# Reading a nanobody interface edit by edit

The target is a bacterial DUF2442 domain-containing protein.

Target sequence: MTSLAPDTDIRVLAVSVDESRLSVDLMDGRSISVPLAWYPRLANATPEERAHWEVAGGGYGIHWPDIDEDLSTEGLLRGARAPQPHTPAEQPA

Starting nanobody, numbered sequentially rather than by an antibody scheme: EVQLVESGGGVVQPGGSLRLSCAASGFSFRILSMSWYRQAAGIERELIASIFLNGGTTYVDSVKGRFTISRDNSENTMYLQMNSLRAEDTGLYYCAATILLDEDYGRARYYWGQGTLVTVSS

Modelled complex:
């Protein structure tokens, strides 16, 4: 088992959502910022719905109850995103 | 349905050791991370350790150096090795797991076990 860094802590410290980005501050001081469009439920939500988040799993998840969205900080760090509904695969030539 | 089953709790003396296990089953895709929480009487449930798919781990300061989380991916089982136990470690220990809801979407949801009791007393 490896210790990736002393005091690494990917638990959510803060979440903010604006018109274009989802931003998540981690307790170890890192921040993740991703395009909001990666998560259509958030992208289509009102500012109030976006602001109503809660910590899940002791900080390793984020839940938005008004839109039933669940994301994990592990997923955010590895770039998980909603699949594109119109292009399920590139068409081969 | 997803089930997380903790085992290995018990009564130990201060300075002793215990190993907790959490076996996961019934999931649709894969586990992205697993965590241990503890809850002492009258206190909010506290996250104490996590392990990720790539083997990375995190710990709260109060358990660093004493507790070791590990995972057996072939058996979907997580372990918590607890050494140098103290009276303040007494509590109900819960397993939680982040389980992938949608492979393409990458949404995940946390699931909880029922808890296993650890009592540290002389």
């Amino acid at each position: 088992m490896t210790s990736l860094a002393p005091d690494t802590d990917i638990r959510v410290l803060a979440v903010s959502v604006d018109e274009s980005r989802l931003s998540v501050d981690l307790m170890d001081g890192r921040s993740i910022s991703v395009p909001l469009a990666w998560y259509p439920r958030l992208a289509n939500a009102t500012p109030e719905e976006r602001a109503h988040w809660e910590v899940a799993g002791g900080g390793y998840g984020i839940h938005w109850p008004d839109i039933d969205e669940d994301l994990s900080t592990e997923g955010l760090l590895r770039g998980a995103r909603a699949p594109q509904p119109h292009t399920p695969a590139e068409q081969p030539a | 349905e997803v089930q997380l089953v903790e085992s290995g709790g018990g009564v130990v003396q201060p300075g002793g050791s215990l190993r907790l296990s959490c076996a996961a089953s019934g999931f649709s895709f894969r586990i992205l991370s697993m965590s241990w929480y503890r809850q002492a009487a009258g206190i909010e449930r506290e996250l104490i350790a996590s392990i990720f798919l790539n083997g990375g781990t995190t710990y709260v300061d109060s358990v660093k150096g004493r507790f070791t989380i590990s995972r057996d991916n072939s058996e979907n089982t997580m372990y918590l090795q607890m050494n140098s136990l103290r009276a303040e470690d007494t509590g109900l220990y819960y397993c939680a797991a982040t389980i992938l809801l949608d492979e393409d979407y990458g949404r995940a949801r946390y699931y909880w076990g029922q808890g296993t009791l650890v009592t540290v007393s002389s």

All structures and binding outcomes here come from computation, and none has been measured.

## CDR3 and CDR1 around target S72

What does A108G do to the interaction with the target?

It is predicted to loosen the interaction. In the starting design, A108 of CDR3 rests against target S72 and makes a main-chain hydrogen bond with the backbone of target D70. The glycine variant cannot be placed reliably on the target. Glycine could make the same hydrogen bond, so the likelier costs are the missing methyl group and a more flexible loop. The starting design remains the parent sequence, on which the next edit is made.

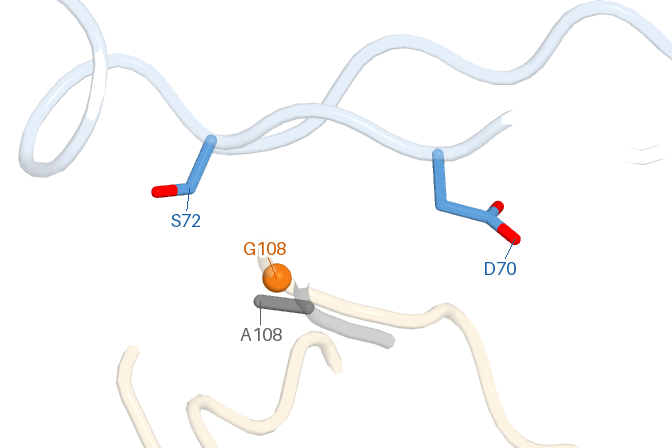
A108G beside target D70 and S72, with the old side chain in gray, the new residue in orange and target residues in blue. Each close-up shows one of several predicted models, with close polar atoms joined by dashes; a bond that most other predictions lack is treated as absent in the text.

Does L32H weaken the interaction between the binder and the target?

Yes, the predicted interaction is far weaker. L32 in CDR1 only grazes target S72 and E74, yet with histidine there the model finds no convincing bound arrangement. Such light contact hardly explains so large a loss, though a rigid, polar ring may sit poorly where leucine fits. The parent sequence keeps L32.

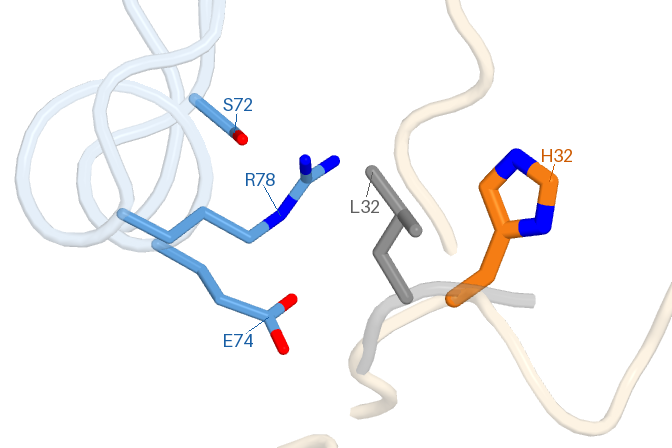
L32H, with the variant laid onto the earlier pose near target S72, E74 and R78.

Would swapping the parent sequence for the G106E variant improve binding?

No, it is a large predicted setback. G106 in CDR3 makes only faint contact with target A80, and the variant's position on the target is uncertain. Glycine allows tight turns and close backbone approaches, either of which a long, charged side chain could disrupt. The edit is dropped.

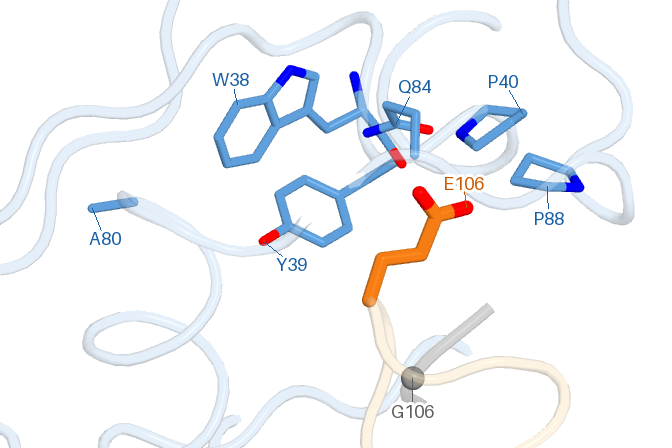
G106E with target W38, Y39, P40, A80, Q84 and P88.

Is Y105L a reason to worry about binding?

Yes, binding is predicted to worsen sharply. Y105 in CDR3 lies against target Y39, E69, A82 and P83, and hydrogen bonds to E69. No dependable complex emerges with leucine, which is hydrophobic but has neither a flat ring nor a hydroxyl. Either loss could matter, and Y105 stays.

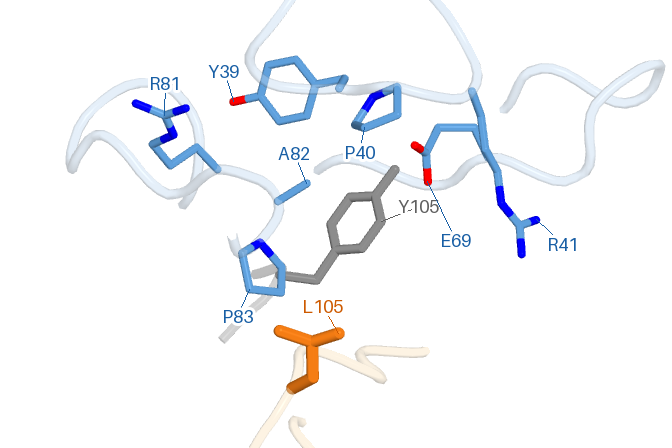
Y105L, superimposed on the earlier pose among target residues including Y39, E69, A82 and P83.

## CDR2 at target Y60

How does the F52N variant fare: does binding to the target drop?

No, predicted binding climbs. F52 in CDR2 leans on target Y60, and the asparagine that replaces it does too, so the contacts do not explain the gain. A smaller, polar side chain may simply be easier to accommodate beside this tyrosine than another aromatic ring. F52N is carried forward into the parent sequence.

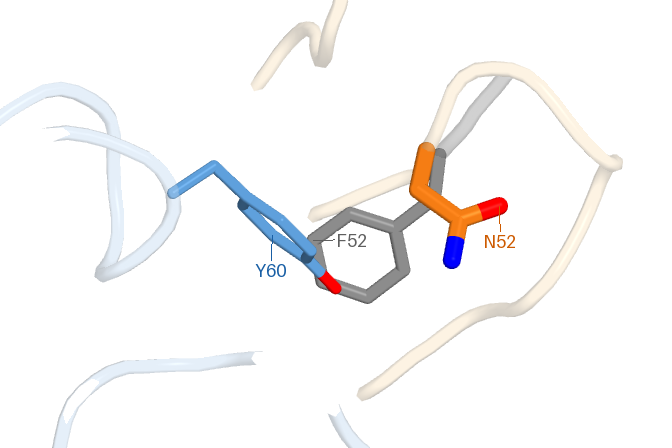
F52N beside target Y60, with the old binder laid onto the new pose.

## CDR3 and CDR1 along target E69 to P83

What effect does Y105W have on the interaction?

It greatly loosens the modelled interaction. In the new parent sequence, the binder's Y105 is surrounded by target Y39, E69, L71, R81, A82 and P83, and still hydrogen bonds to E69. The tryptophan variant has no well-defined placement. Aromatic character alone seems insufficient: the larger ring system may crowd the site, and it cannot put a hydrogen bond donor where tyrosine does. The edit is set aside.

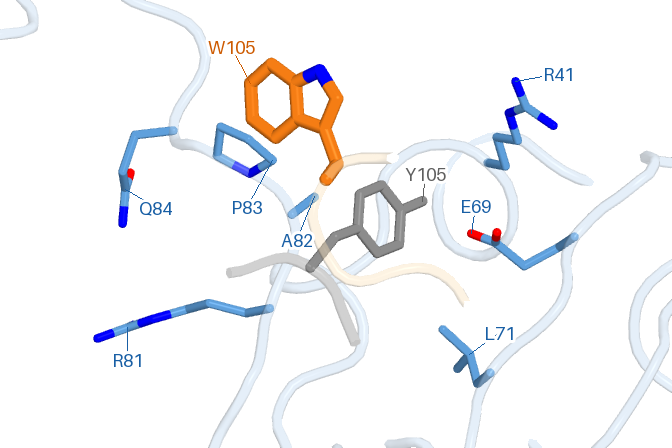
Y105W, overlaid on the earlier pose with target residues including E69, L71, R81, A82 and P83.

Does L100A weaken the binder's hold on the target?

Yes, the computed interaction weakens greatly. L100 in CDR3 just brushes target S72, E74 and R78, and the alanine variant cannot be positioned with confidence. Those slight contacts leave the size of the loss unexplained. One possibility is that leucine supports the shape of CDR3, helping its neighbours reach the target. L100 is retained.

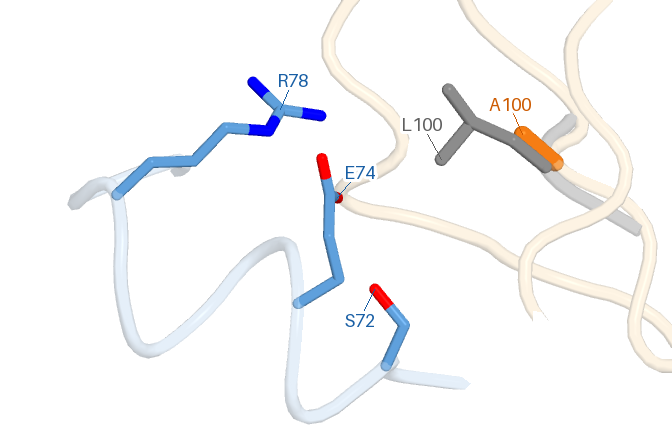
L100A, laid onto the earlier pose beside target S72, E74 and R78.

Would the R30N variant be an improvement on the parent sequence?

No, it is a predicted setback. R30 in CDR1 forms a salt bridge with target E74, although it also lies near the like charge of target R78. Asparagine makes no lasting contact, and the salt bridge from binder E103 to target R78 disappears too. Binder T98 gains a hydrogen bond to the backbone of target G57 and contact with target Y60, but the lost charge pairs appear to matter more. R30 stays.

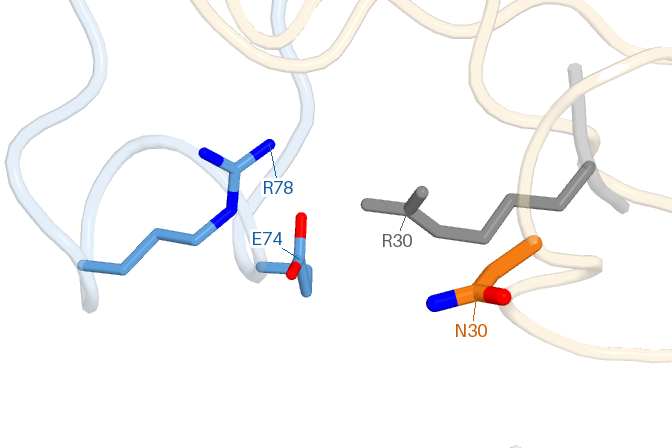
R30N with target E74 and R78.

Should G106S raise any concern about binding?

Yes, binding is expected to be far worse. In this parent sequence, the backbone of binder G106 hydrogen bonds with target S72, including a direct link between the main chains. Serine leaves the bound arrangement unresolved. Together with G106E, this suggests that the close approach, or the backbone shape it requires, tolerates not even a small side chain. Glycine is kept.

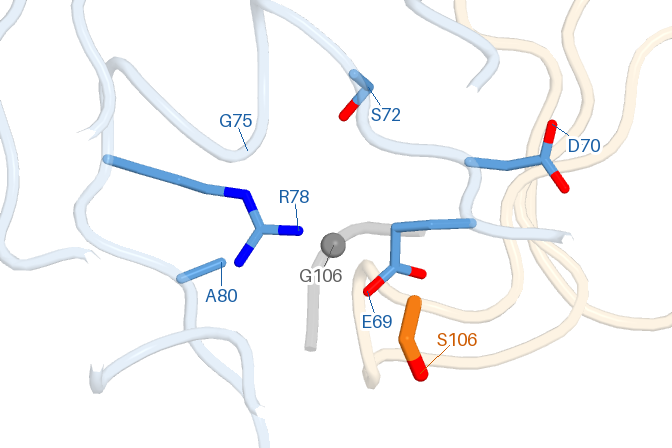
G106S, superimposed on the earlier pose with target E69, D70, S72, G75, R78 and A80.

Does binding to the target drop in the R30W variant?

Yes, it drops in the prediction. The binder's salt bridge from R30 to target E74 gives way to a glancing contact from tryptophan, and binder E103 again loses its salt bridge to target R78. A small polar residue and a large aromatic one both fall short, which points to positive charge as the useful feature. The parent sequence is unchanged.

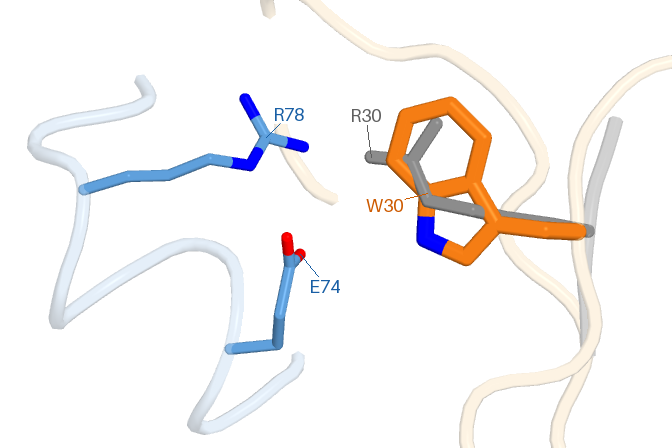
R30W with target E74 and R78.

## The surface around target G57 and Y60

What does S33T do to the interaction with the target?

It loosens the predicted interaction severely. S33 in CDR1 sits against target Y60 and hydrogen bonds to the backbone of target G57. Threonine keeps a hydroxyl, yet yields no trustworthy model of the complex. Its extra methyl branches off right beside the backbone and may disturb the local geometry, though that is only an inference. The edit is not kept.

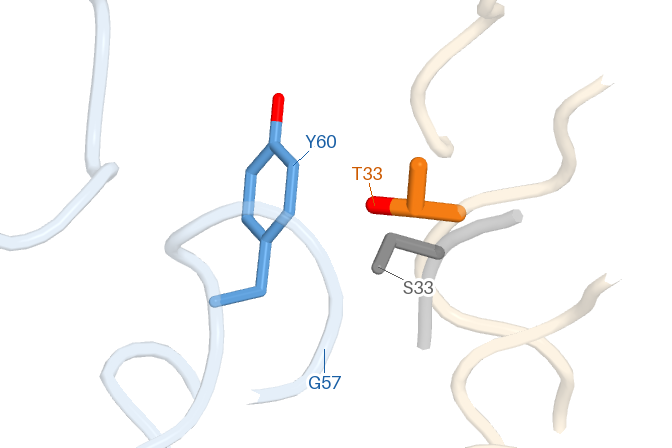
S33T beside target G57 and Y60.

Does Y110Q weaken the interaction between the binder and the target?

No, the modelled interaction tightens. Y110 in CDR3 lies across target A56 and G57, whereas glutamine touches only G57. No new contact accounts for the gain. These target residues offer mostly backbone, which may suit a flexible, polar side chain better than a bulky ring. Y110Q joins F52N in the parent sequence.

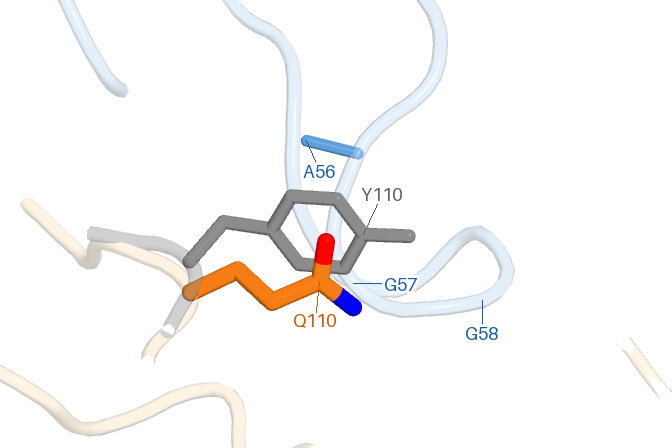
Y110Q with target A56, G57 and G58.

Would trading the parent sequence for the N52T variant improve binding?

No, it is predicted to be a lateral change. In the current parent sequence, binder N52 both touches target Y60 and hydrogen bonds to it. Threonine keeps the packing without the hydrogen bond. That bond therefore seems dispensable, and compact size may be what both residues offer over phenylalanine. N52 remains.

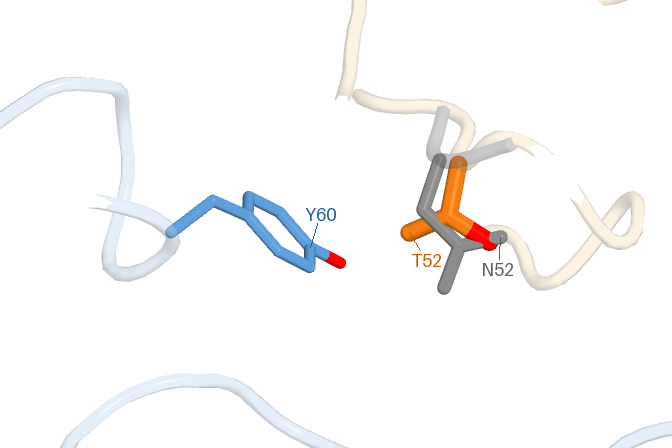
N52T beside target Y60.

## The loops near target E74 and the edge of CDR2

Is there cause to worry about binding with L100G?

Yes, binding is predicted to worsen. The light touches of binder L100 on target S72, E74 and R78 vanish. Further along CDR3, E103 loses its salt bridge to target R78, and Y105 loses contact with target Y39. These indirect losses fit the idea that leucine braces the loop, although they do not explain why glycine costs less than alanine does. The parent sequence keeps L100.

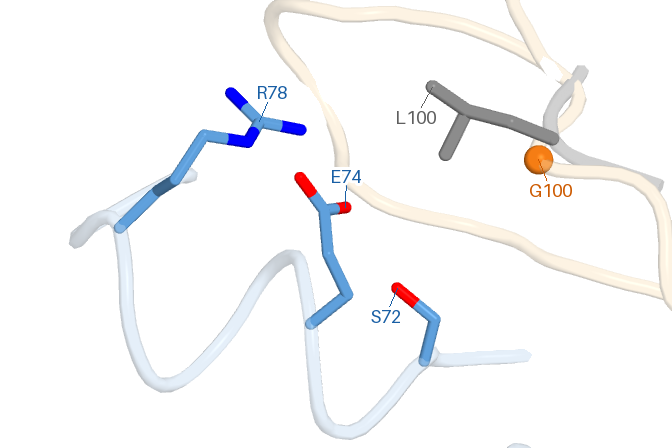
L100G with target S72, E74 and R78.

How should the L53I variant be judged: does binding fall?

No, computed binding holds steady. Neither leucine nor isoleucine at this CDR2 position makes persistent contact with the target, so exchanging these similar hydrophobic residues plausibly leaves the interface alone. With no advantage, the edit is not carried forward.

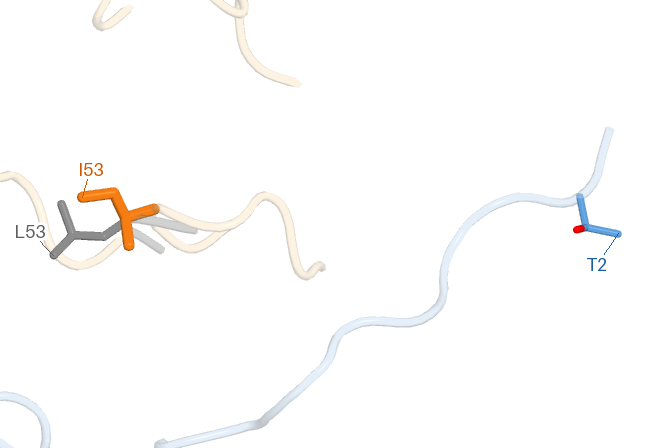
L53I with target T2.

How does L32T affect the interaction?

It is predicted to loosen it greatly. Binder L32 now rests against target E74, and the threonine variant settles into no clear position on the target. Glutamate has a nonpolar stretch below its charged tip that leucine can cover. The shorter, more polar threonine may be unable to do the same. L32 stays.

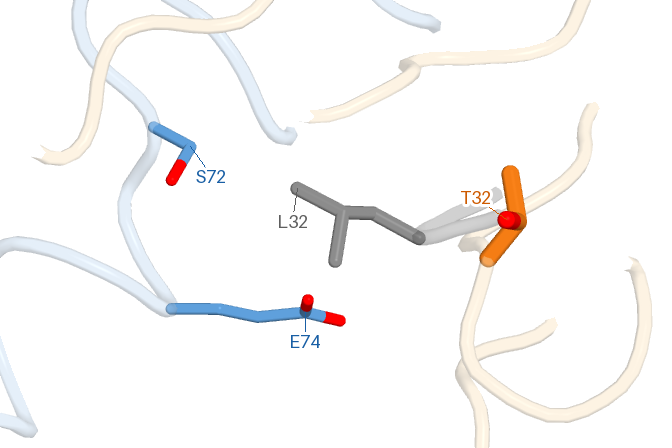
L32T beside target S72 and E74.

Does L32Q weaken the interaction with the target?

Yes, the modelled interaction is much weaker. Glutamine keeps leucine's contact with target E74 and also reaches target Y60, while binder Q110 gains a hydrogen bond to the backbone of target G57. However, binder E103 loses its salt bridge to target R78. Added contacts need not mean a better design. Histidine, threonine and glutamine all fare badly here, suggesting a cost to burying polar atoms at this position. The edit is discarded.

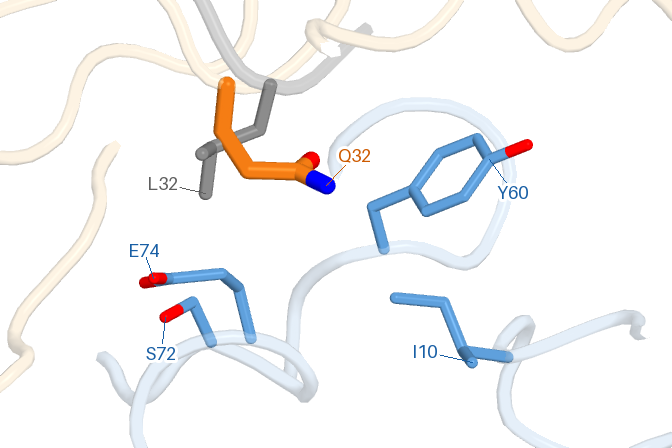
L32Q with target I10, Y60, S72 and E74.

## Beside the target's tyrosines, Y60 and Y39

Would replacing the parent sequence with the S33L variant improve binding?

Yes, it is a predicted improvement. In this parent sequence, binder S33 contacts only target Y60. Leucine keeps that contact and extends to target G58, and binder N54 comes to rest on target L4. Broader nonpolar packing is a plausible reason for the gain. Leucine also branches further from the backbone than threonine, which may explain their opposite outcomes. S33L enters the parent sequence.

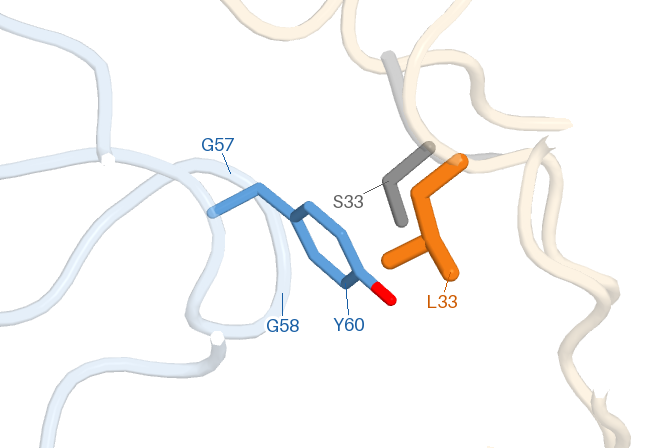
S33L beside target G57, G58 and Y60.

Need we be concerned about binding with Y105F?

Yes, predicted binding falls steeply. Binder Y105 nestles among target Y39, E69, L71, A82 and P83 and hydrogen bonds to E69, whereas the phenylalanine variant gives no reliable bound structure. This edit removes only the hydroxyl, so it implicates that group, probably through its bond to target E69. Y105 is retained.

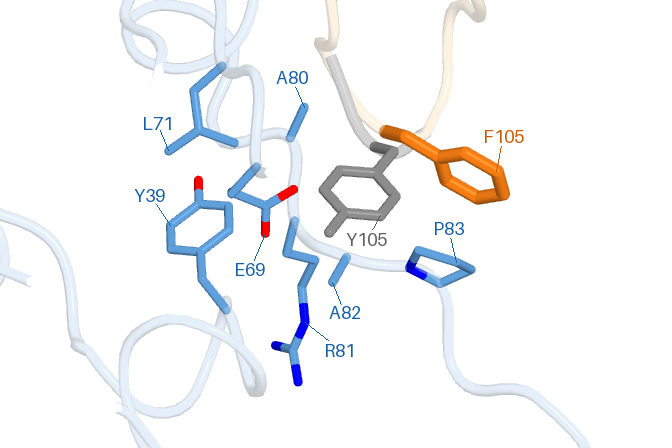
Y105F with target residues including Y39, E69, L71, A82 and P83.

## The whole interface

The best design of the series carries S33L, F52N and Y110Q. It is predicted to bind far better than the starting nanobody, and its interface is modelled with confidence.

Its sequence: EVQLVESGGGVVQPGGSLRLSCAASGFSFRILLMSWYRQAAGIERELIASINLNGGTTYVDSVKGRFTISRDNSENTMYLQMNSLRAEDTGLYYCAATILLDEDYGRARQYWGQGTLVTVSS

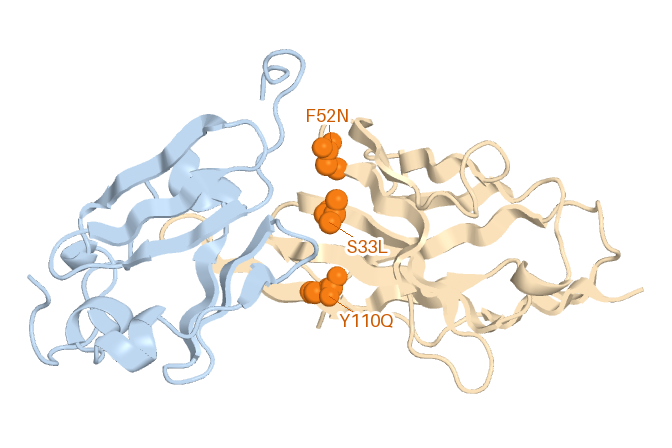
The final complex, with the target in pale blue, the binder in pale orange and the side chains that differ from the start as orange spheres.

The predictions favor a binder anchored by CDR3, with tyrosine at 105 and glycine at 106. The tyrosine supplies a ring for the site lined by target Y39, L71, A82 and P83, and a hydrogen bond to target E69. The glycine bonds through its backbone to target S72, and nearby binder D104 pairs with the backbone of target R81. Leucine is preferred at binder position 100 and alanine over glycine at 108, perhaps because they steady the loop.

Complementary charges surround this anchor in the model. Binder R30 pairs with target E74, binder E103 with target R78, and binder R109 with target D68 and D70. Of these positions only 30 is varied, but the E103 salt bridge is missing from several variants with weaker predicted binding.

Around target Y60, the predictions favor leucines at binder positions 32 and 33, and a compact residue such as asparagine or threonine at 52. Against target G57, glutamine is preferred at binder position 110. Binder position 53 accepts leucine or isoleucine.

The binder edits to avoid, on these predictions, are replacing Y105 even with another aromatic residue, adding a side chain at 106, trimming L100 or A108, and removing the charge at 30. Polar residues at 32, threonine at 33 and a return to the starting rings at 52 and 110 are also disfavored.